# Nanobody substitutions against a bacterial cupin

A lone phenylalanine, set on a strand in a surface rich in charged side chains, marks the site on the bacterial cupin targeted here. The binder is a nanobody (VHH). Every structure and outcome below comes from computation, with no measured affinity behind it.

Target sequence: MIIRHSEEMKTILMEKMRGGTGTVTVRHLLNPDEMLGKGRLFAENILPPGASIGLHPHHGDIEAYYFVEGNGVYYNNDERFEVRPGDLTLVDDNDSHSIENTGDGVLRFIALILFTGENK

Starting nanobody: QVQLQESGGGLVQAGGSLRLSCAASRSIDIFFSLNWYRQPPGMQRELVATIIDGDYTEYADSVKGRFTISRDRARNTVYLQMNSLKPEDTGVYYCNADSGVSVKTGEKNYWGQGTQVTVSS

In silico complex, binder last:
């Protein structure tokens, strides 16, 4: 059984994450070793206005974003999507994605990375 | 348990290069960060380089531009490329894997046994 209060969560400030702009706050909800070898990220990402996570590929894993607050622009490869609270995106293995905060407030979403077909 | 094994240390002249390797007994994707520390003679252990998910890297000021941390996920190995070595870089170099605090297993910091690097003037 795990209970983790928000102030206990490991939090990292990543400048120009994946070649993006600004500083992204990544708050780990589960630590990677708590994911039973099935994934490597379960985190809350917070982007101030104008910040982005740059376009990057996934190899051997997939990534879902669930948007909680704010508005943004998401790319899957070269295809552009507007995202808003309640939306879900999933980048497939061997595809690339990016996210930019285009709103006036913070963009907040939950990120989940799961491994494809590999057991630990 | 995770086991970390460093290699690649040795004696090198100032201005030379060494590449350290750290082989992990399990996937390096289970760690929050992978780090290199060093302990110079008679001094405290200090952080040299860190690599975090997505290949985000940070370096101590004393090694910026000379050292490069990298990883090979397929081989579960972390590297430290050390160029333009100085006598001040002499010390025992330790590989470290940080998986954060877990309520099930407690603090999860894993250390290798270290590899000696000696830089002669």
């Amino acid at each position: 059984m795990i209970i983790r209060h928000s102030e206990e969560m490991k939090t990292i400030l990543m400048e120009k994450m994946r070649g993006g702009t600004g500083t992204v706050t990544v708050r780990h909800l589960l630590n990677p070793d708590e994911m039973l070898g099935k994934g490597r990220l379960f985190a809350e990402n917070i982007l101030p206005p104008g910040a982005s996570i740059g376009l990057h590929p996934h190899h051997g894993d997939i990534e879902a974003y669930y948007f909680v607050e704010g508005n943004g622009v998401y790319y899957n490869n070269d295809e552009r999507f507007e995202v808003r609270p309640g939306d879900l995106t999933l980048v497939d293995d061997n595809d690339s994605h990016s996210i930019e905060n285009t709103g006036d407030g913070v963009l907040r979403f939950i990120a989940l990375i799961l491994f494809t077909g590999e057991n630990k | 348990q995770v086991q970390l094994q460093e290699s690649g240390g040795g004696l090198v002249q100032a201005g030379g290069s060494l590449r350290l390797s750290c082989a992990a007994s399990r996937s390096i994707d289970i760690f929050f960060s992978l780090n290199w520390y060093r302990q110079p003679p008679g001094m405290q252990r200090e952080l040299v380089a860190t690599i975090i998910d997505g290949d985000y890297t940070e370096y101590a000021d004393s090694v910026k531009g000379r050292f490069t941390i990298s990883r090979d996920r397929a081989r579960n190995t972390v590297y430290l490329q050390m160029n333009s070595l100085k006598p001040e870089d002499t010390g025992v170099y330790y590989c470290n894997a940080d998986s954060g605090v877990s309520v099930k297993t407690g603090e999860k910091n894993y250390w290798g046994q270290g590899t000696q690097v000696t830089v002669s003037s």

Numbering runs sequentially along each chain and follows no antibody scheme. In the starting model, CDR1 Asp29, Ile30 and Phe32 rest on the target, while CDR2 Ile52 and Tyr56 meet target Ile12 and Met14. Framework Arg73 forms a salt bridge with target Asp61, as CDR3 Asp98 does with target Lys10. Each step is compared with the baseline, the best design so far.

1. K108T is predicted to weaken binding. Lys108 in CDR3 has no lasting contact with the target, yet with threonine there the nanobody cannot be placed confidently. The contacts do not explain the loss, and the starting design remains the baseline.

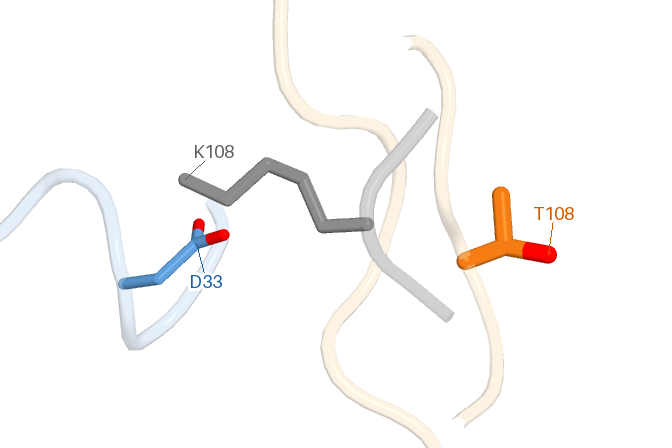
K108T is shown with target Asp33, with the old side chain in gray, the new one in orange and the target residue in blue. The close-ups each come from a single predicted structure, whose polar contacts are dashed; a bond that most other predictions lack is treated as absent in the text.

2. D29Y+V103I is inferior by the score. CDR1 Asp29 lies against target Arg40 and Phe115, whereas CDR3 Val103 makes no stable contact. The variant has no reliable pose. A bulky, neutral ring may suit the space beside the arginine less well than a small acid, but the two substitutions cannot be separated.

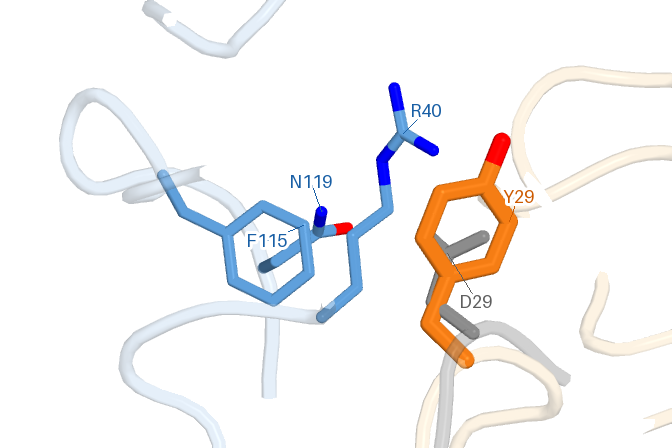
D29Y is shown with target Arg40, Phe115 and Asn119.

3. F32Q+V103N gives a predicted loss. The ring of CDR1 Phe32 sits against target Lys10, Ile12 and His28, and the variant's placement is uncertain. Polar glutamine is plausibly a poor cover for this partly nonpolar patch, although the change at Val103, which has no steady partner, could also contribute.

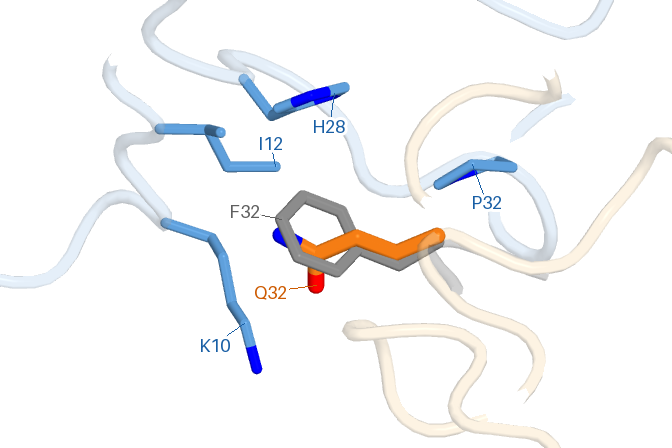
F32Q is laid onto the earlier design's pose beside target Lys10, Ile12, His28 and Pro32.

4. F31T+D98L is predicted to bind more weakly. CDR1 Phe31 only grazes target Pro32, while CDR3 Asp98 pairs with target Lys10. Leucine cannot make that salt bridge, and threonine removes a ring that may support the loop. Either could matter, and no dependable model of the complex emerges.

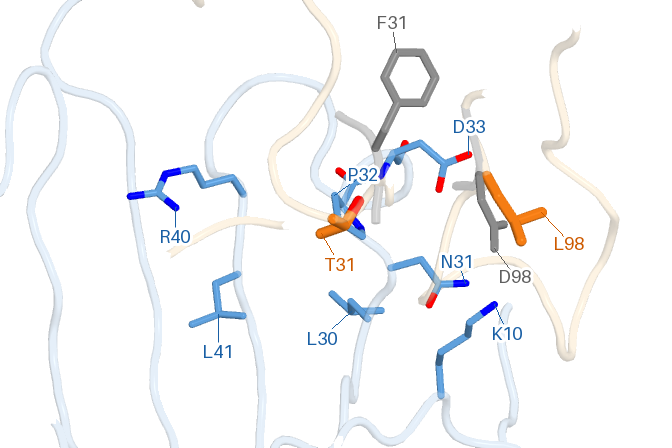
F31T+D98L is laid onto the earlier design's pose, with target residues including Lys10, Pro32 and Asp33.

5. S99L+K108Y is predicted to bind worse. Both positions are in CDR3, where Ser99 brushes target Asn31 and Asp33 and Lys108 has no regular partner. The more hydrophobic pair yields no trustworthy pose, so neither the cause nor the substitution responsible is clear.

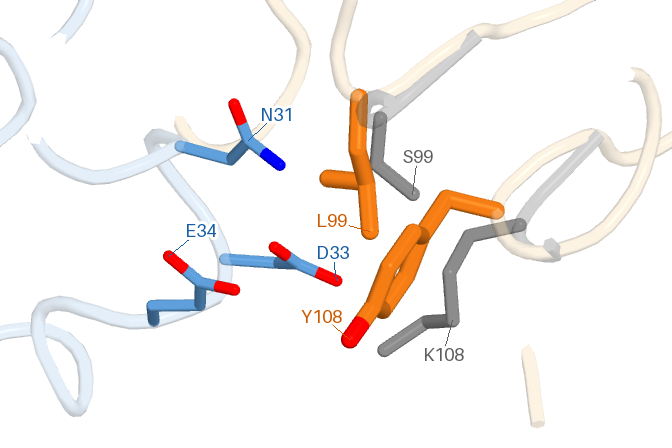
S99L+K108Y is overlaid on the earlier design's pose with target Asn31, Asp33 and Glu34.

6. S27N+F32S, both in CDR1, is inferior by the score. Ser27 holds no contact, while serine at 32 is too small to replace the ring against target Lys10, Ile12 and His28. The pose is again uncertain. Together with step 3, this suggests that Phe32 matters, though neither step changes it alone.

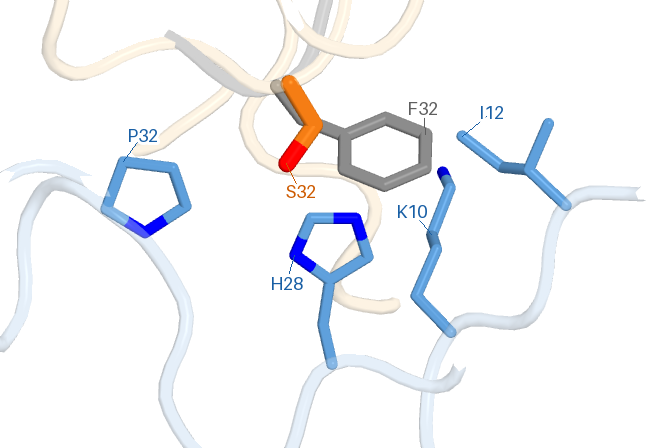
F32S is overlaid on the earlier design's pose with target Lys10, Ile12, His28 and Pro32.

7. G54P brings a predicted loss. Gly54 in CDR2 has no consistent target contact, and the proline variant finds no convincing placement. Proline restricts the backbone and removes its amide hydrogen, so it may distort the loop carrying binder Ile52 and Tyr56.

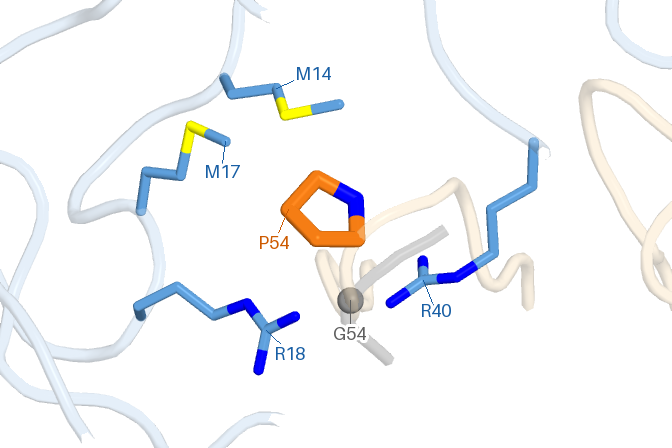
G54P is shown with target Met14, Met17, Arg18 and Arg40.

8. I30F is predicted to weaken binding. CDR1 Ile30 rests on target Asp33, and their backbones share a hydrogen bond. With phenylalanine, the complex is not modelled with confidence. A broad, rigid ring offers the acid no complementary charge and may disturb the backbone pairing.

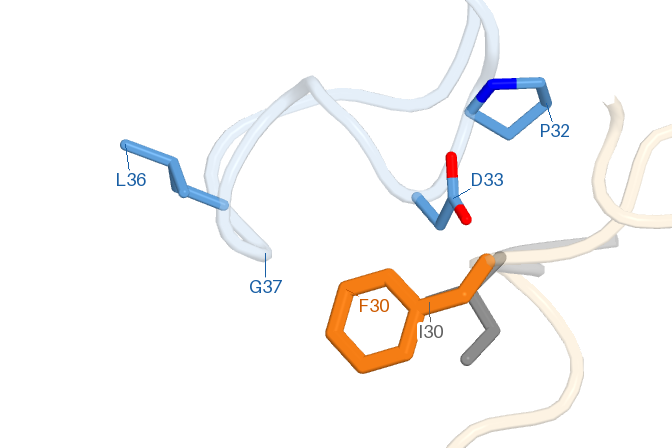
I30F is shown with target Pro32, Asp33, Leu36 and Gly37.

9. D29E is predicted to bind more weakly. Glutamate keeps the charge of CDR1 Asp29 and adds only a methylene, yet the fit against target Arg40 and Phe115 gives way to an uncertain pose. Charge alone therefore seems insufficient, and side-chain length probably matters. The baseline is still the starting design.

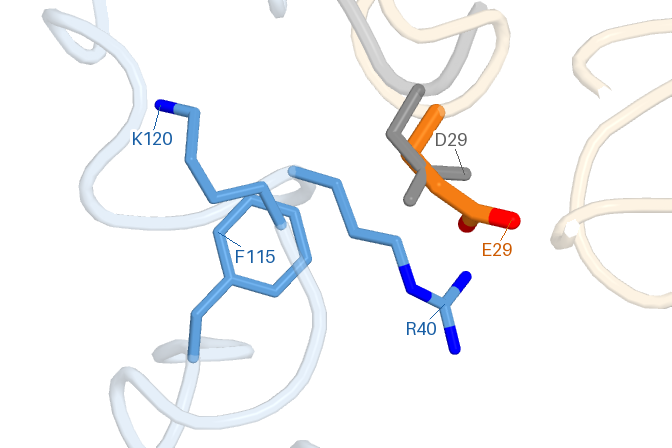
D29E is shown with target Arg40, Phe115 and Lys120.

10. G54L is predicted to strengthen binding. Where glycine has no steady partner, leucine lies against target Arg40, probably using the nonpolar stretch of the arginine side chain. Its CDR2 neighbour Asp53 also gains a hydrogen bond to target His28. Unlike proline, leucine adds surface without locking the backbone. G54L joins the baseline.

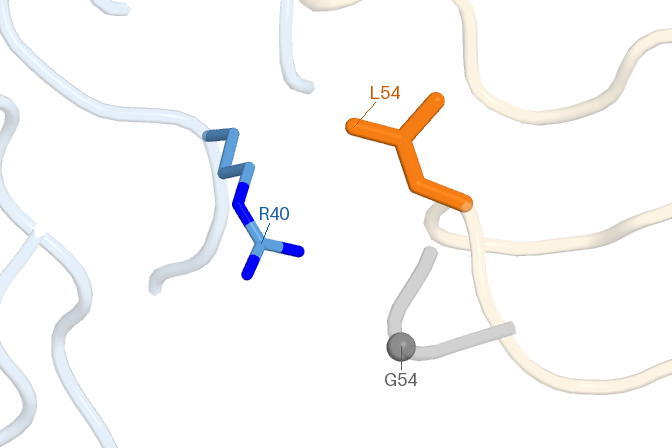
G54L is shown with target Arg40, with the old binder laid onto the new pose.

11. S99D+S102Y produces a large predicted loss. In the baseline's CDR3, Ser99 touches target Asp33, and Ser102 both touches and hydrogen-bonds to target Glu34. The variant has no reliable placement. Aspartate may be repelled by these acids, and tyrosine may be too large to reproduce the serine's bond, but their effects are not separated.

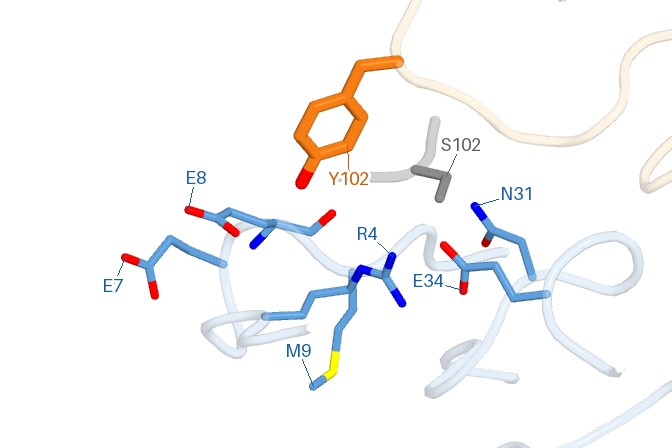
S102Y is laid onto the earlier design's pose, with target residues including Met9, Asn31 and Glu34.

12. V101S is predicted to bind far more tightly. CDR3 Val101 makes a backbone hydrogen bond with target Asn31, whereas serine only skims target Asn31, Asp33 and Glu34. A small hydroxyl group may suit this polar patch better than a branched hydrocarbon, though such light contacts do not explain the size of the gain. The baseline becomes G54L+V101S.

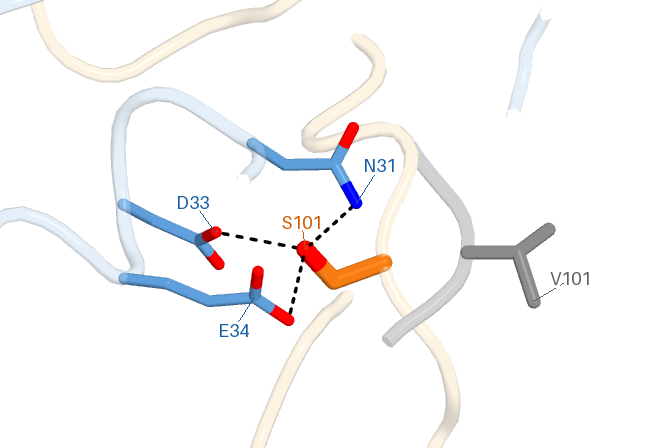
V101S is shown with target Asn31, Asp33 and Glu34.

13. D55W+S99D is far inferior by the score. CDR2 Asp55 lies against target Arg18 in a salt bridge that tryptophan cannot form, and CDR3 Ser99 lightly meets target Asn31, Pro32 and Asp33. No credible pose results. S99D is shared with step 11, which hints at repulsion from target Asp33, but removing the salt bridge could equally account for this result.

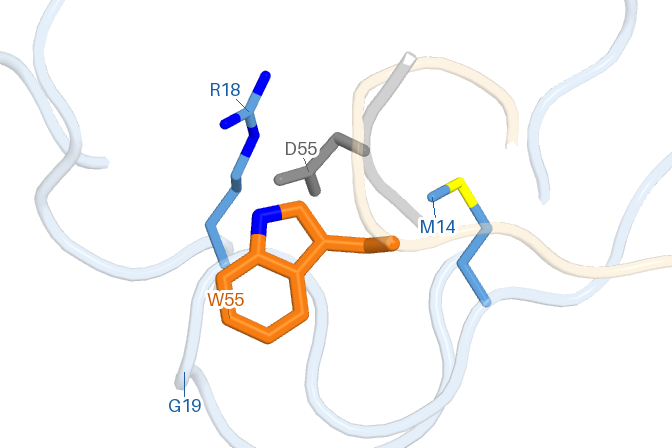
D55W is shown with target Met14, Arg18 and Gly19.

14. L54I is predicted to bind much worse. Isoleucine keeps leucine's contact with target Arg40 and also reaches target Arg18. Binder Asp53 gains salt bridges to both arginines, and binder Asp98 regains its starting bridge to target Lys10. However, Asp53 loses its hydrogen bond and packing with target His28, and binder Asp55 no longer packs against target Arg18. Branching nearer the backbone may shift CDR2, at a cost the added salt bridges do not repay. Leu54 stays.

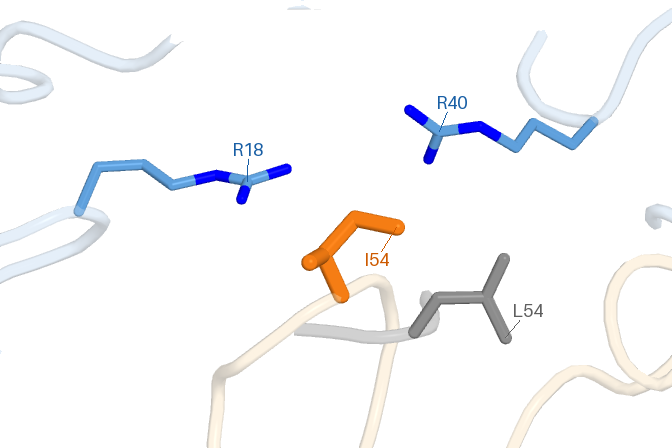
L54I is shown with target Arg18 and Arg40.

15. E58Y leads to a large predicted loss. CDR2 Glu58 just reaches target Leu13, while tyrosine finds no lasting partner. Binder Asp98 pairs with target Lys10 and binder Ser99 hydrogen-bonds to target Asp33, but packing is lost between binder Asp53 and target His28 and between binder Tyr56 and target Glu15. As in step 14, the seating of CDR2 appears to outweigh extra polar contacts.

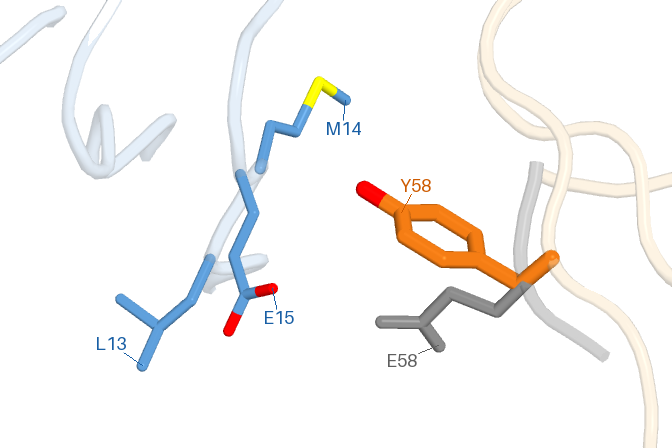
E58Y is shown with target Leu13, Met14 and Glu15.

16. I30R+S99L is far superior by the score. In CDR1, Arg30 keeps isoleucine's backbone hydrogen bond with target Asp33 and adds a salt bridge to it. It also lies along target Leu36, Gly37 and Lys120, hydrogen-bonding to the lysine's backbone. CDR3 Leu99 rests on target Asp33, which serine only brushes. Binder Arg26 gains a salt bridge to the same acid, and binder Ser27 and Asp29 meet target Lys120, while binder Leu54 leaves target Arg40. Arginine offers charge and flexible reach that the phenylalanine of step 8 lacks, a plausible source of the gain, but neither substitution is tested alone. Both are kept.

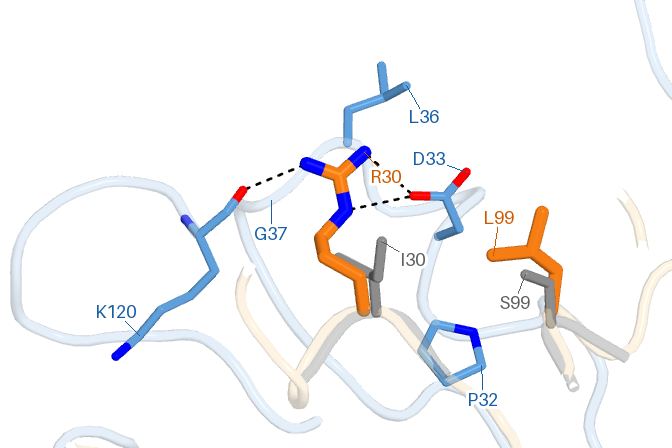
I30R+S99L is shown with target Pro32, Asp33, Leu36, Gly37 and Lys120.

The best design overall is I30R+G54L+S99L+V101S. It is predicted to bind far more tightly than the starting nanobody, and its interface is modelled with confidence.

Final nanobody: QVQLQESGGGLVQAGGSLRLSCAASRSIDRFFSLNWYRQPPGMQRELVATIIDLDYTEYADSVKGRFTISRDRARNTVYLQMNSLKPEDTGVYYCNADLGSSVKTGEKNYWGQGTQVTVSS

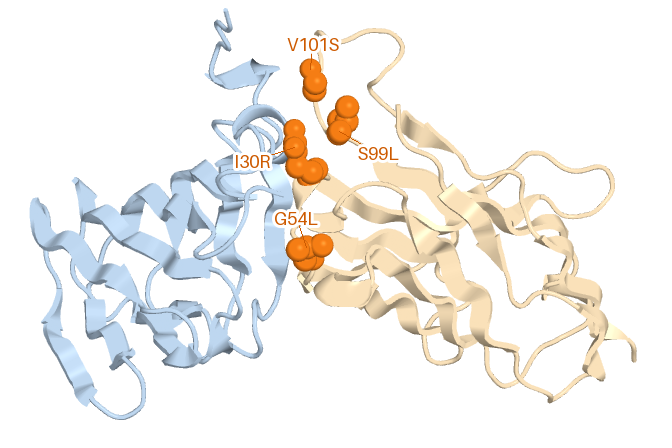
The whole final complex is shown with the target in pale blue, the binder in pale orange and the side chains that differ from the start as orange spheres.

The predictions favor a binder that surrounds target Asp33 with positive charge and close packing, supplied here by Arg26, Arg30 and Leu99, with a small polar serine at 101. In CDR1 they also favor a short acid at 29, against target Phe115 and Lys120, and probably an aromatic ring at 32, over target Lys10, Ile12 and His28.

In CDR2, the favored arrangement has nonpolar Ile52 and aromatic Tyr56 on the target strand from Ile12 to Glu15, Asp53 on target His28, and Asp55 paired with target Arg18. Leucine is the best residue tried at 54, although its own contact is absent from the final model. Framework Arg73 adds links to target His59 and Asp61, but its importance is untested.

The predictions argue against glutamate at binder position 29, phenylalanine at 30, proline or isoleucine at 54, tyrosine at 58, threonine at 108 and, less certainly, an acid at 99. They also favor keeping binder Asp53 seated on target His28 over gaining salt bridges at its expense.